The starting design is an antibody Fv modelled against a helical face of a MarR family transcriptional regulator, with the heavy chain (HC) making most of the contacts and the light chain (LC) adding little. All structures and binding outcomes here are computed predictions, and none is an experimental measurement.

Target: MTANQPTGPQSGAPAEGPIRDQLRNLTRRQQRFERYLGRQMHVDPAGLAVMDRLVSAGSATPSELARELSTSTAAMTLVIDRLADGGHVSRQPHPSDRRKVLVTPAQQWEEAAFAHVEPLVAGIGEITESMTPEEQATVAAFLERAVAVYDRATKV

Starting design: VH: QVQLVQSGAEVKKPGASVKVSCKASGYYISNYIINWMRQAPGQGLEWMGWIQPFLGFKRYADKFQGRVTFTLDTSISTAYMELSRLRSDDTAVYYCARQEHKQSASGYWGQGTLVTVSS VL: DVVMTQSPLSLPVTLGQPASISCRSSQSLVDSKGDNLLHWYLQKPGQSPQLLIYKASNRFSGVPDRFSGSGSGTDFTLKISRVEAEDVGVYYCMQNDDTRGTFGQGTKLEIK

A model of the two together, with the target as the first chain:
Amino acid sequence: MTANQPTGPQSGAPAEGPIRDQLRNLTRRQQRFERYLGRQMHVDPAGLAVMDRLVSAGSATPSELARELSTSTAAMTLVIDRLADGGHVSRQPHPSDRRKVLVTPAQQWEEAAFAHVEPLVAGIGEITESMTPEEQATVAAFLERAVAVYDRATKV
Amino acid sequence: QVQLVQSGAEVKKPGASVKVSCKASGYYISNYIINWMRQAPGQGLEWMGWIQPFLGFKRYADKFQGRVTFTLDTSISTAYMELSRLRSDDTAVYYCARQEHKQSASGYWGQGTLVTVSS
Amino acid sequence: DVVMTQSPLSLPVTLGQPASISCRSSQSLVDSKGDNLLHWYLQKPGQSPQLLIYKASNRFSGVPDRFSGSGSGTDFTLKISRVEAEDVGVYYCMQNDDTRGTFGQGTKLEIK
């Protein structure tokens, strides 16, 4: 028995209907989770994108953040200012160039964010561990192909 | 089966750095927190911190803050612990362990890596 | 900073007899879900530690039922109903409440 087999009503669409419905549901749930996290952590969407990058890849200069998140240095400075005003980041001297500044997530922000995100990551992990290697490969291949469809649709 | 295999023993001089690897098999390394511990000769276990590989969250014990770095290479299913500015009292066996979801505890441990720091 | 205190630090036991190890934390280990984030590990001679009891009272997979854990809040106990030769080693309690970990000093169990 595969995990997460849908049991909802069948649409009039061809055989791919349940998969398409669940992909849409997941996308909407991800968007809802991001809004929830922004409210809990007191950051707007631009701020959350910066914080996500800082947690996943480490401290960065404002110029690096602007480049990586595809915005101007001026716009990024405003986002960083709001995050710093909220106590979510600090500016630290760069370890190898004291003229540069590293933007670093606040210690307590990481702790609080982890508390909200860990149940989601753990829950998904449990689902994947309940699946056979073949089932995991099938799902991963589908998701990879779906991502490619999105990239083509947005001309990336 | 879940297995964690660590890199071999190292001998270092004071002031150097060491990077211990922990290769995971039998599961996707990004799905689980990896804890790092050490045990000095004749002493008890000491928690060093953890990394959550999927999103990059980390926690370092205060004692090691500023000297330890946890990293991950998912392409080879390997976690790393790097400890810098080594001192003789950093001589210990270093362990990685997978934290289980439901149990919230380290259920699978690597075999340990002896790091000896001597002049 | 949570301090974990084990007693006794050395525990000689006659084969077949019960053994009991105490662990006290400097603060409550109950998380927001009501779970006690206190775990017990055994390190047999020459081996890596192994998980015995998680969340105060639950045996990990493959752990014999002669091992049991109890306690809540700040005071915890590991019991072995009948000690066997394979139980020799050092027992550690460990807390990981509030995203940080602390081990007790360890209790060395020996057959006398």

Numbering runs sequentially along each chain. Target F114 is surrounded by HC I33, W50, Q52 and F57, together with LC T99. HC L55 lies against target V117 and V121, and HC R59 forms a salt bridge with target E111. Further along, HC H101 meets target A122 and E126, HC N31 hydrogen-bonds to target T128, and HC Y32 and Y28 rest on target E129 and Q136, respectively. This design is the first baseline.

Trial 1 is HC Q52N, in CDR-H2, after which the target is predicted to be bound worse than by the baseline. The glutamine rests on target F114. Asparagine keeps the amide but is one methylene shorter, so lost reach is a possible cause, though the variant has no reliable placement in which to check it.

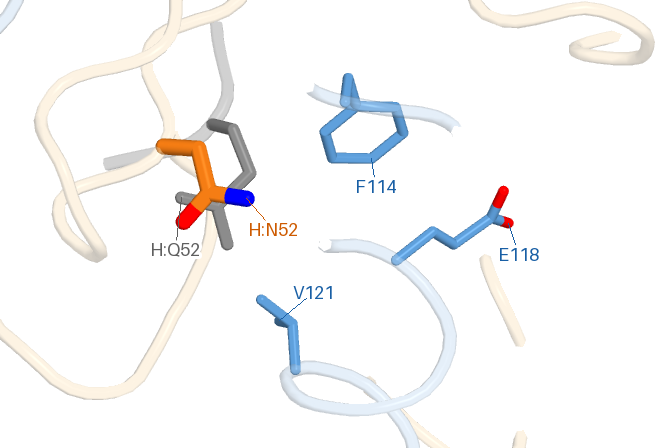
HC Q52N beside target F114, E118 and V121, with the old side chain gray, the new one orange and the target residues blue. In every panel, a dashed line is a polar contact in that particular model; a bond that most other predictions lack is treated as absent in the text.

With HC F57W in trial 2, the binder's modelled hold loosens. This CDR-H2 phenylalanine fits against a hydrophobic patch of target V55, A113, F114 and V117. The larger indole may not fit the same space, but its position is too uncertain to show a clash.

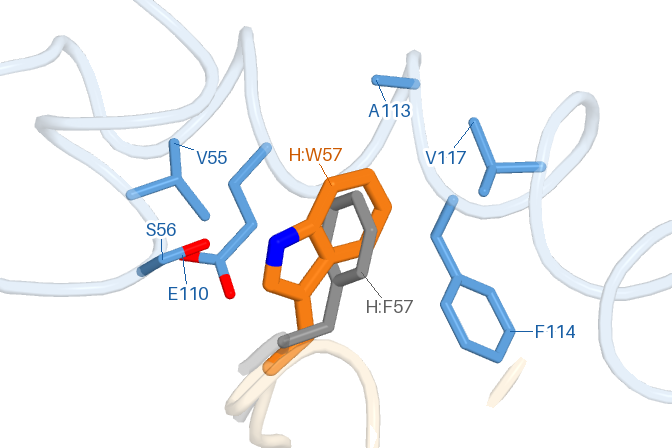
HC F57W among target V55, A113, F114 and V117.

If the binder takes on HC R59K, as in trial 3, its engagement is expected to be impaired. The CDR-H2 arginine lies along target E111 and pairs with its charge. Lysine is also positive, which suggests that charge alone is insufficient; no dependable complex emerges to say more.

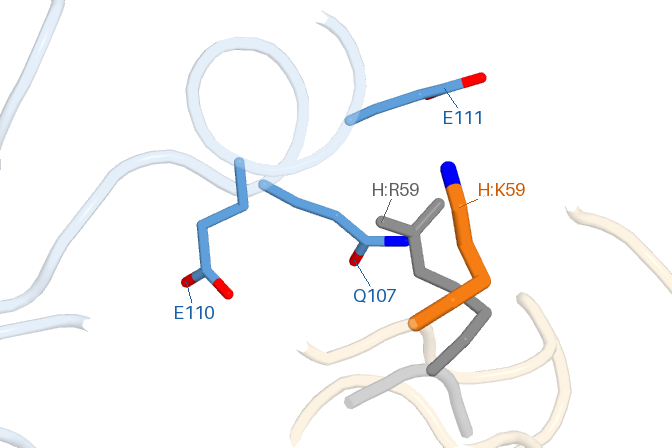
HC R59K near target Q107, E110 and E111.

In trial 4, given HC Q52K, predicted binding drops. A neutral amide against target F114 becomes a longer, positively charged side chain that may be hard to accommodate there. The new contacts remain unresolved.

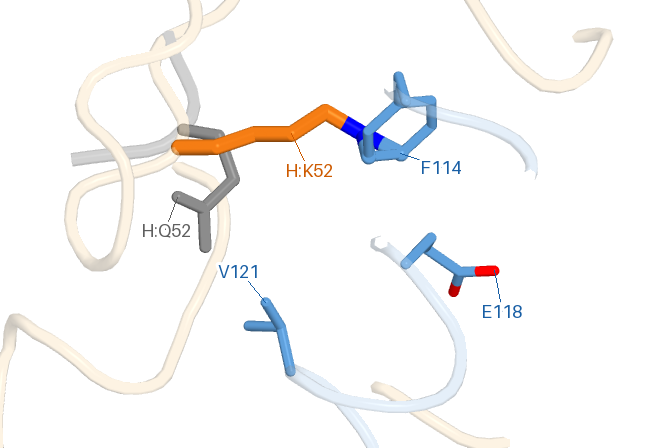
HC Q52K with target F114, E118 and V121.

Following HC Q52D in trial 5, the target is computed to be bound less well than by the baseline. Aspartate is as short as asparagine and may likewise miss the contact that glutamine makes with target F114. Again, the binder cannot be placed with confidence.

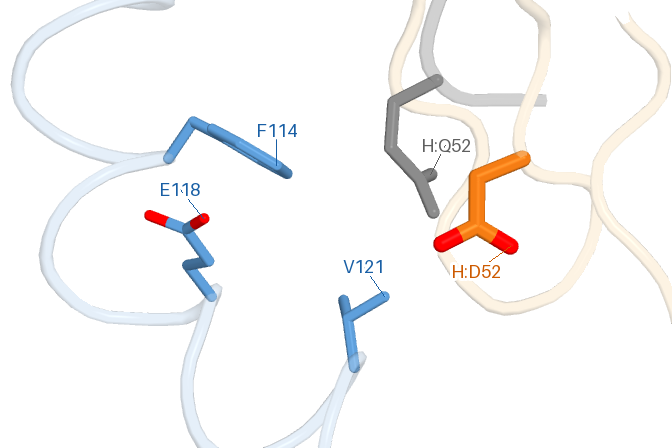
HC Q52D with target F114, E118 and V121.

Trial 6 puts HC I33R into CDR-H1, and the predicted hold slackens. Isoleucine offers target F114 a compact nonpolar surface. A long, charged arginine is plausibly a poor neighbour for that ring, although no trustworthy pose shows where it goes.

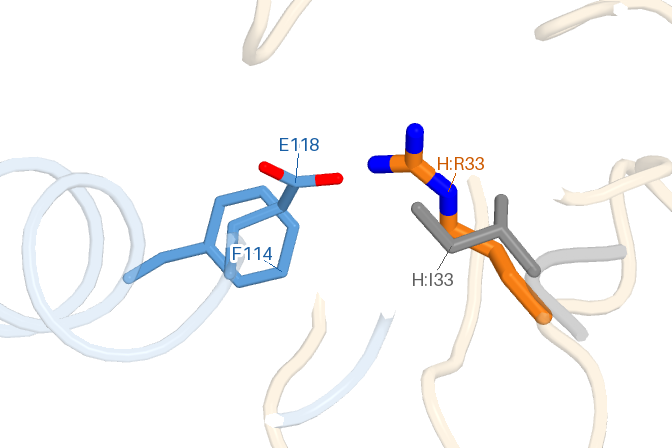
HC I33R next to target F114 and E118.

When the binder takes on HC F54W in trial 7, its modelled engagement is greatly enhanced. The CDR-H2 phenylalanine only grazes target V121, whereas tryptophan settles onto both V121 and I124. The broader ring appears to span these hydrophobic side chains, which lie a helical turn apart. HC L55 gives up its packing against target V117, apparently an affordable loss. This variant becomes the baseline.

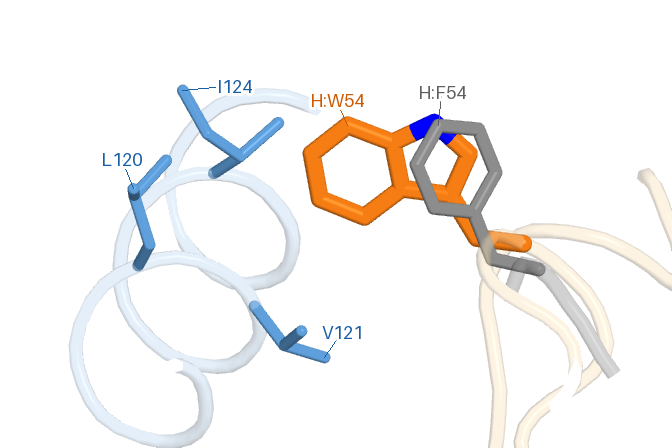
HC F54W beside target L120, V121 and I124.

Given LC T99Y in trial 8, computed binding rises. Threonine at this CDR-L3 position reaches only target F114, while tyrosine keeps that contact and extends to target A115 and E118. The ring probably helps by covering more of the helix. The salt bridge from HC R59 to target E111, seen at the start, is also picked up again. The baseline is now HC F54W + LC T99Y.

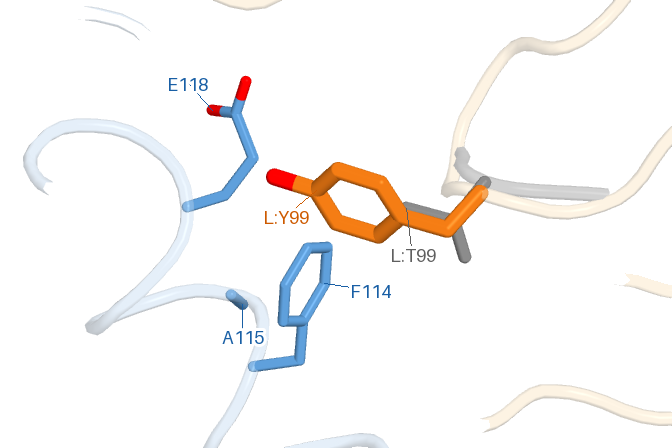
LC T99Y beside target F114, A115 and E118.

Trial 9 repeats HC R59K on this background, and the target is predicted to be bound worse than by the baseline. Here arginine engages target E111 through a salt bridge, side-chain packing and a hydrogen bond to its backbone. Lysine retains only the salt bridge. The flat guanidinium group, with its several hydrogen-bond donors, seems to supply what a single amine cannot.

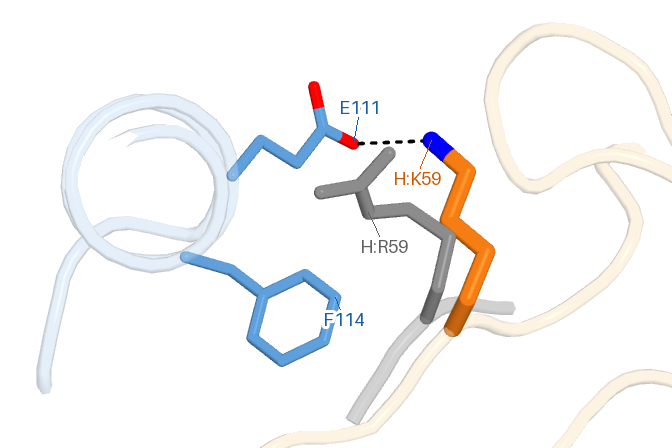
HC R59K near target E111 and F114.

With HC L55Y in trial 10, the modelled hold loosens sharply. The CDR-H2 leucine lightly brushes target V55, S56, V117 and V121. Tyrosine presses on target V117, but the backbone hydrogen bond from HC K58 to target E110 disappears. The bulkier ring may shift the loop, gaining a local contact at the expense of the wider fit.

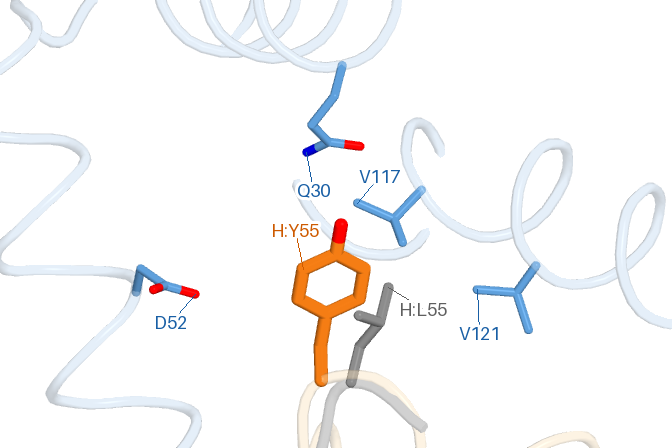
HC L55Y among target Q30, D52, V117 and V121.

If the binder takes on HC W50V, as in trial 11, its engagement is expected to be severely impaired. This CDR-H2 tryptophan lies against target F114, and the much smaller valine probably leaves a gap beside that ring. The variant has no well-defined position on the target.

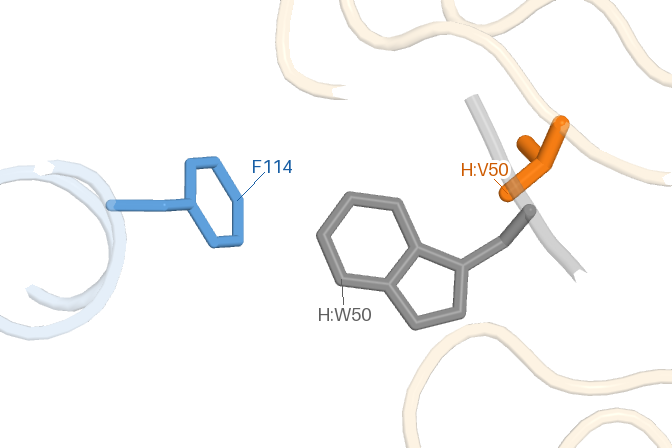
HC W50V next to target F114.

In trial 12, given HC Q52E, predicted binding rises. The baseline glutamine by now contacts both target F114 and V121, and glutamate does the same, so these contacts do not explain the gain. Glutamate does preserve the length and shape of glutamine, unlike the asparagine, lysine and aspartate tried on the starting design. The mutation joins the baseline.

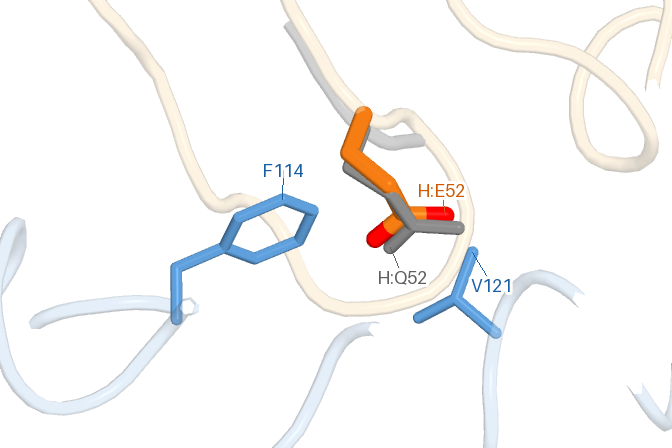
HC Q52E with target F114 and V121.

Following HC E52I in trial 13, the target is computed to be bound far worse than by the baseline. Isoleucine stays on target F114 but loses V121. Elsewhere, the hydrogen bonds from HC Y32 to target E129 and from HC R59 to the target E111 backbone are lost, as is the packing of HC Q65 against target Q107. Such scattered losses suggest that the shorter, branched side chain changes how the whole binder sits.

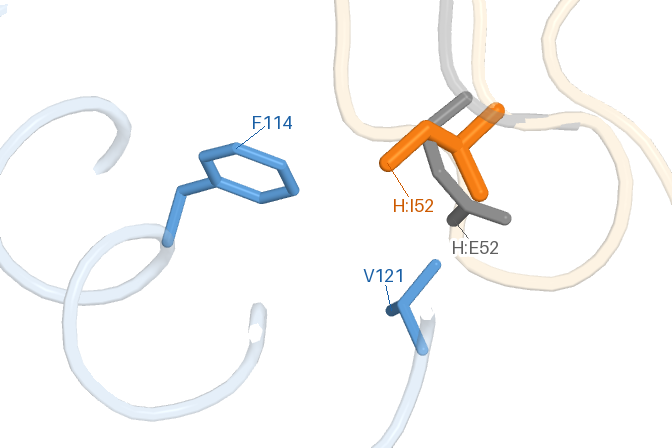
HC E52I with target F114 and V121.

With HC W54I in trial 14, the predicted hold loosens. Tryptophan covers target V121 and I124, whereas isoleucine makes no consistent contact with the target. Together with the earlier phenylalanine, this implies that the position needs reach as well as hydrophobicity.

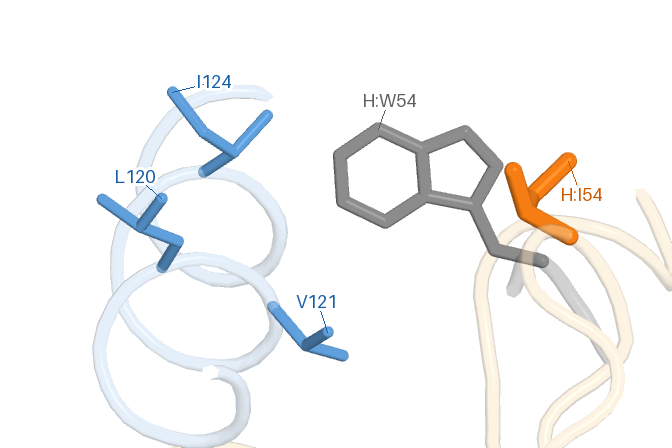
HC W54I beside target L120, V121 and I124.

The best design overall is HC Q52E + HC F54W + LC T99Y. It is predicted to bind far better than the start, and its interface is modelled with confidence.

Final design: VH: QVQLVQSGAEVKKPGASVKVSCKASGYYISNYIINWMRQAPGQGLEWMGWIEPWLGFKRYADKFQGRVTFTLDTSISTAYMELSRLRSDDTAVYYCARQEHKQSASGYWGQGTLVTVSS VL: DVVMTQSPLSLPVTLGQPASISCRSSQSLVDSKGDNLLHWYLQKPGQSPQLLIYKASNRFSGVPDRFSGSGSGTDFTLKISRVEAEDVGVYYCMQNDDYRGTFGQGTKLEIK

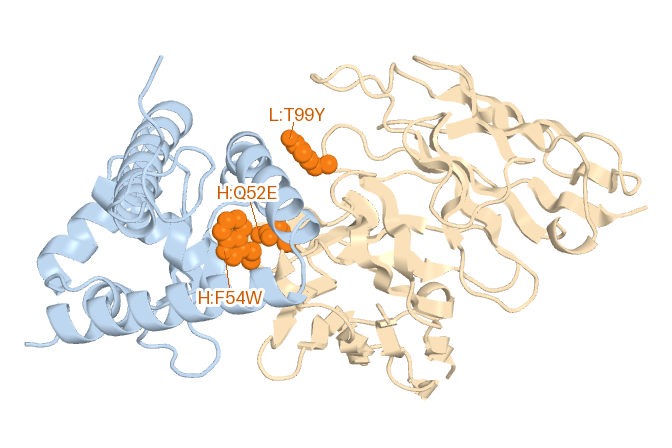
The whole final complex, with the target pale blue, the binder pale orange and the side chains that differ from the start as orange spheres.

The predictions favor a binder that covers the target's hydrophobic helical surface with aromatic side chains of the appropriate size. HC W50, HC F57 and LC Y99 gather around target F114, with HC F57 also reaching target V55 and V117, and LC Y99 extending to target A115 and E118. HC W54 carries the coverage on to target V121 and I124. At HC 52, which touches both target F114 and V121, glutamate ranks first and the similarly shaped glutamine next.

Polar contacts flank this core. Arginine is preferred at HC 59 for its several interactions with target E111, which also pairs with LC R100. Hydrogen bonds link HC Y32 to target E129, the HC K58 backbone to target E110, and framework residue HC Q65 to target Q107, though no trial mutates these three. Also untested is HC E100, whose negative charge sits close to that of target E129.

The predictions disfavor smaller aliphatic residues in place of the tryptophans at HC 50 and 54, and they also disfavor extra bulk in the form of tyrosine at HC 55 or tryptophan at HC 57. They likewise argue against arginine at HC 33, lysine at HC 59, and short, branched or positively charged side chains at HC 52.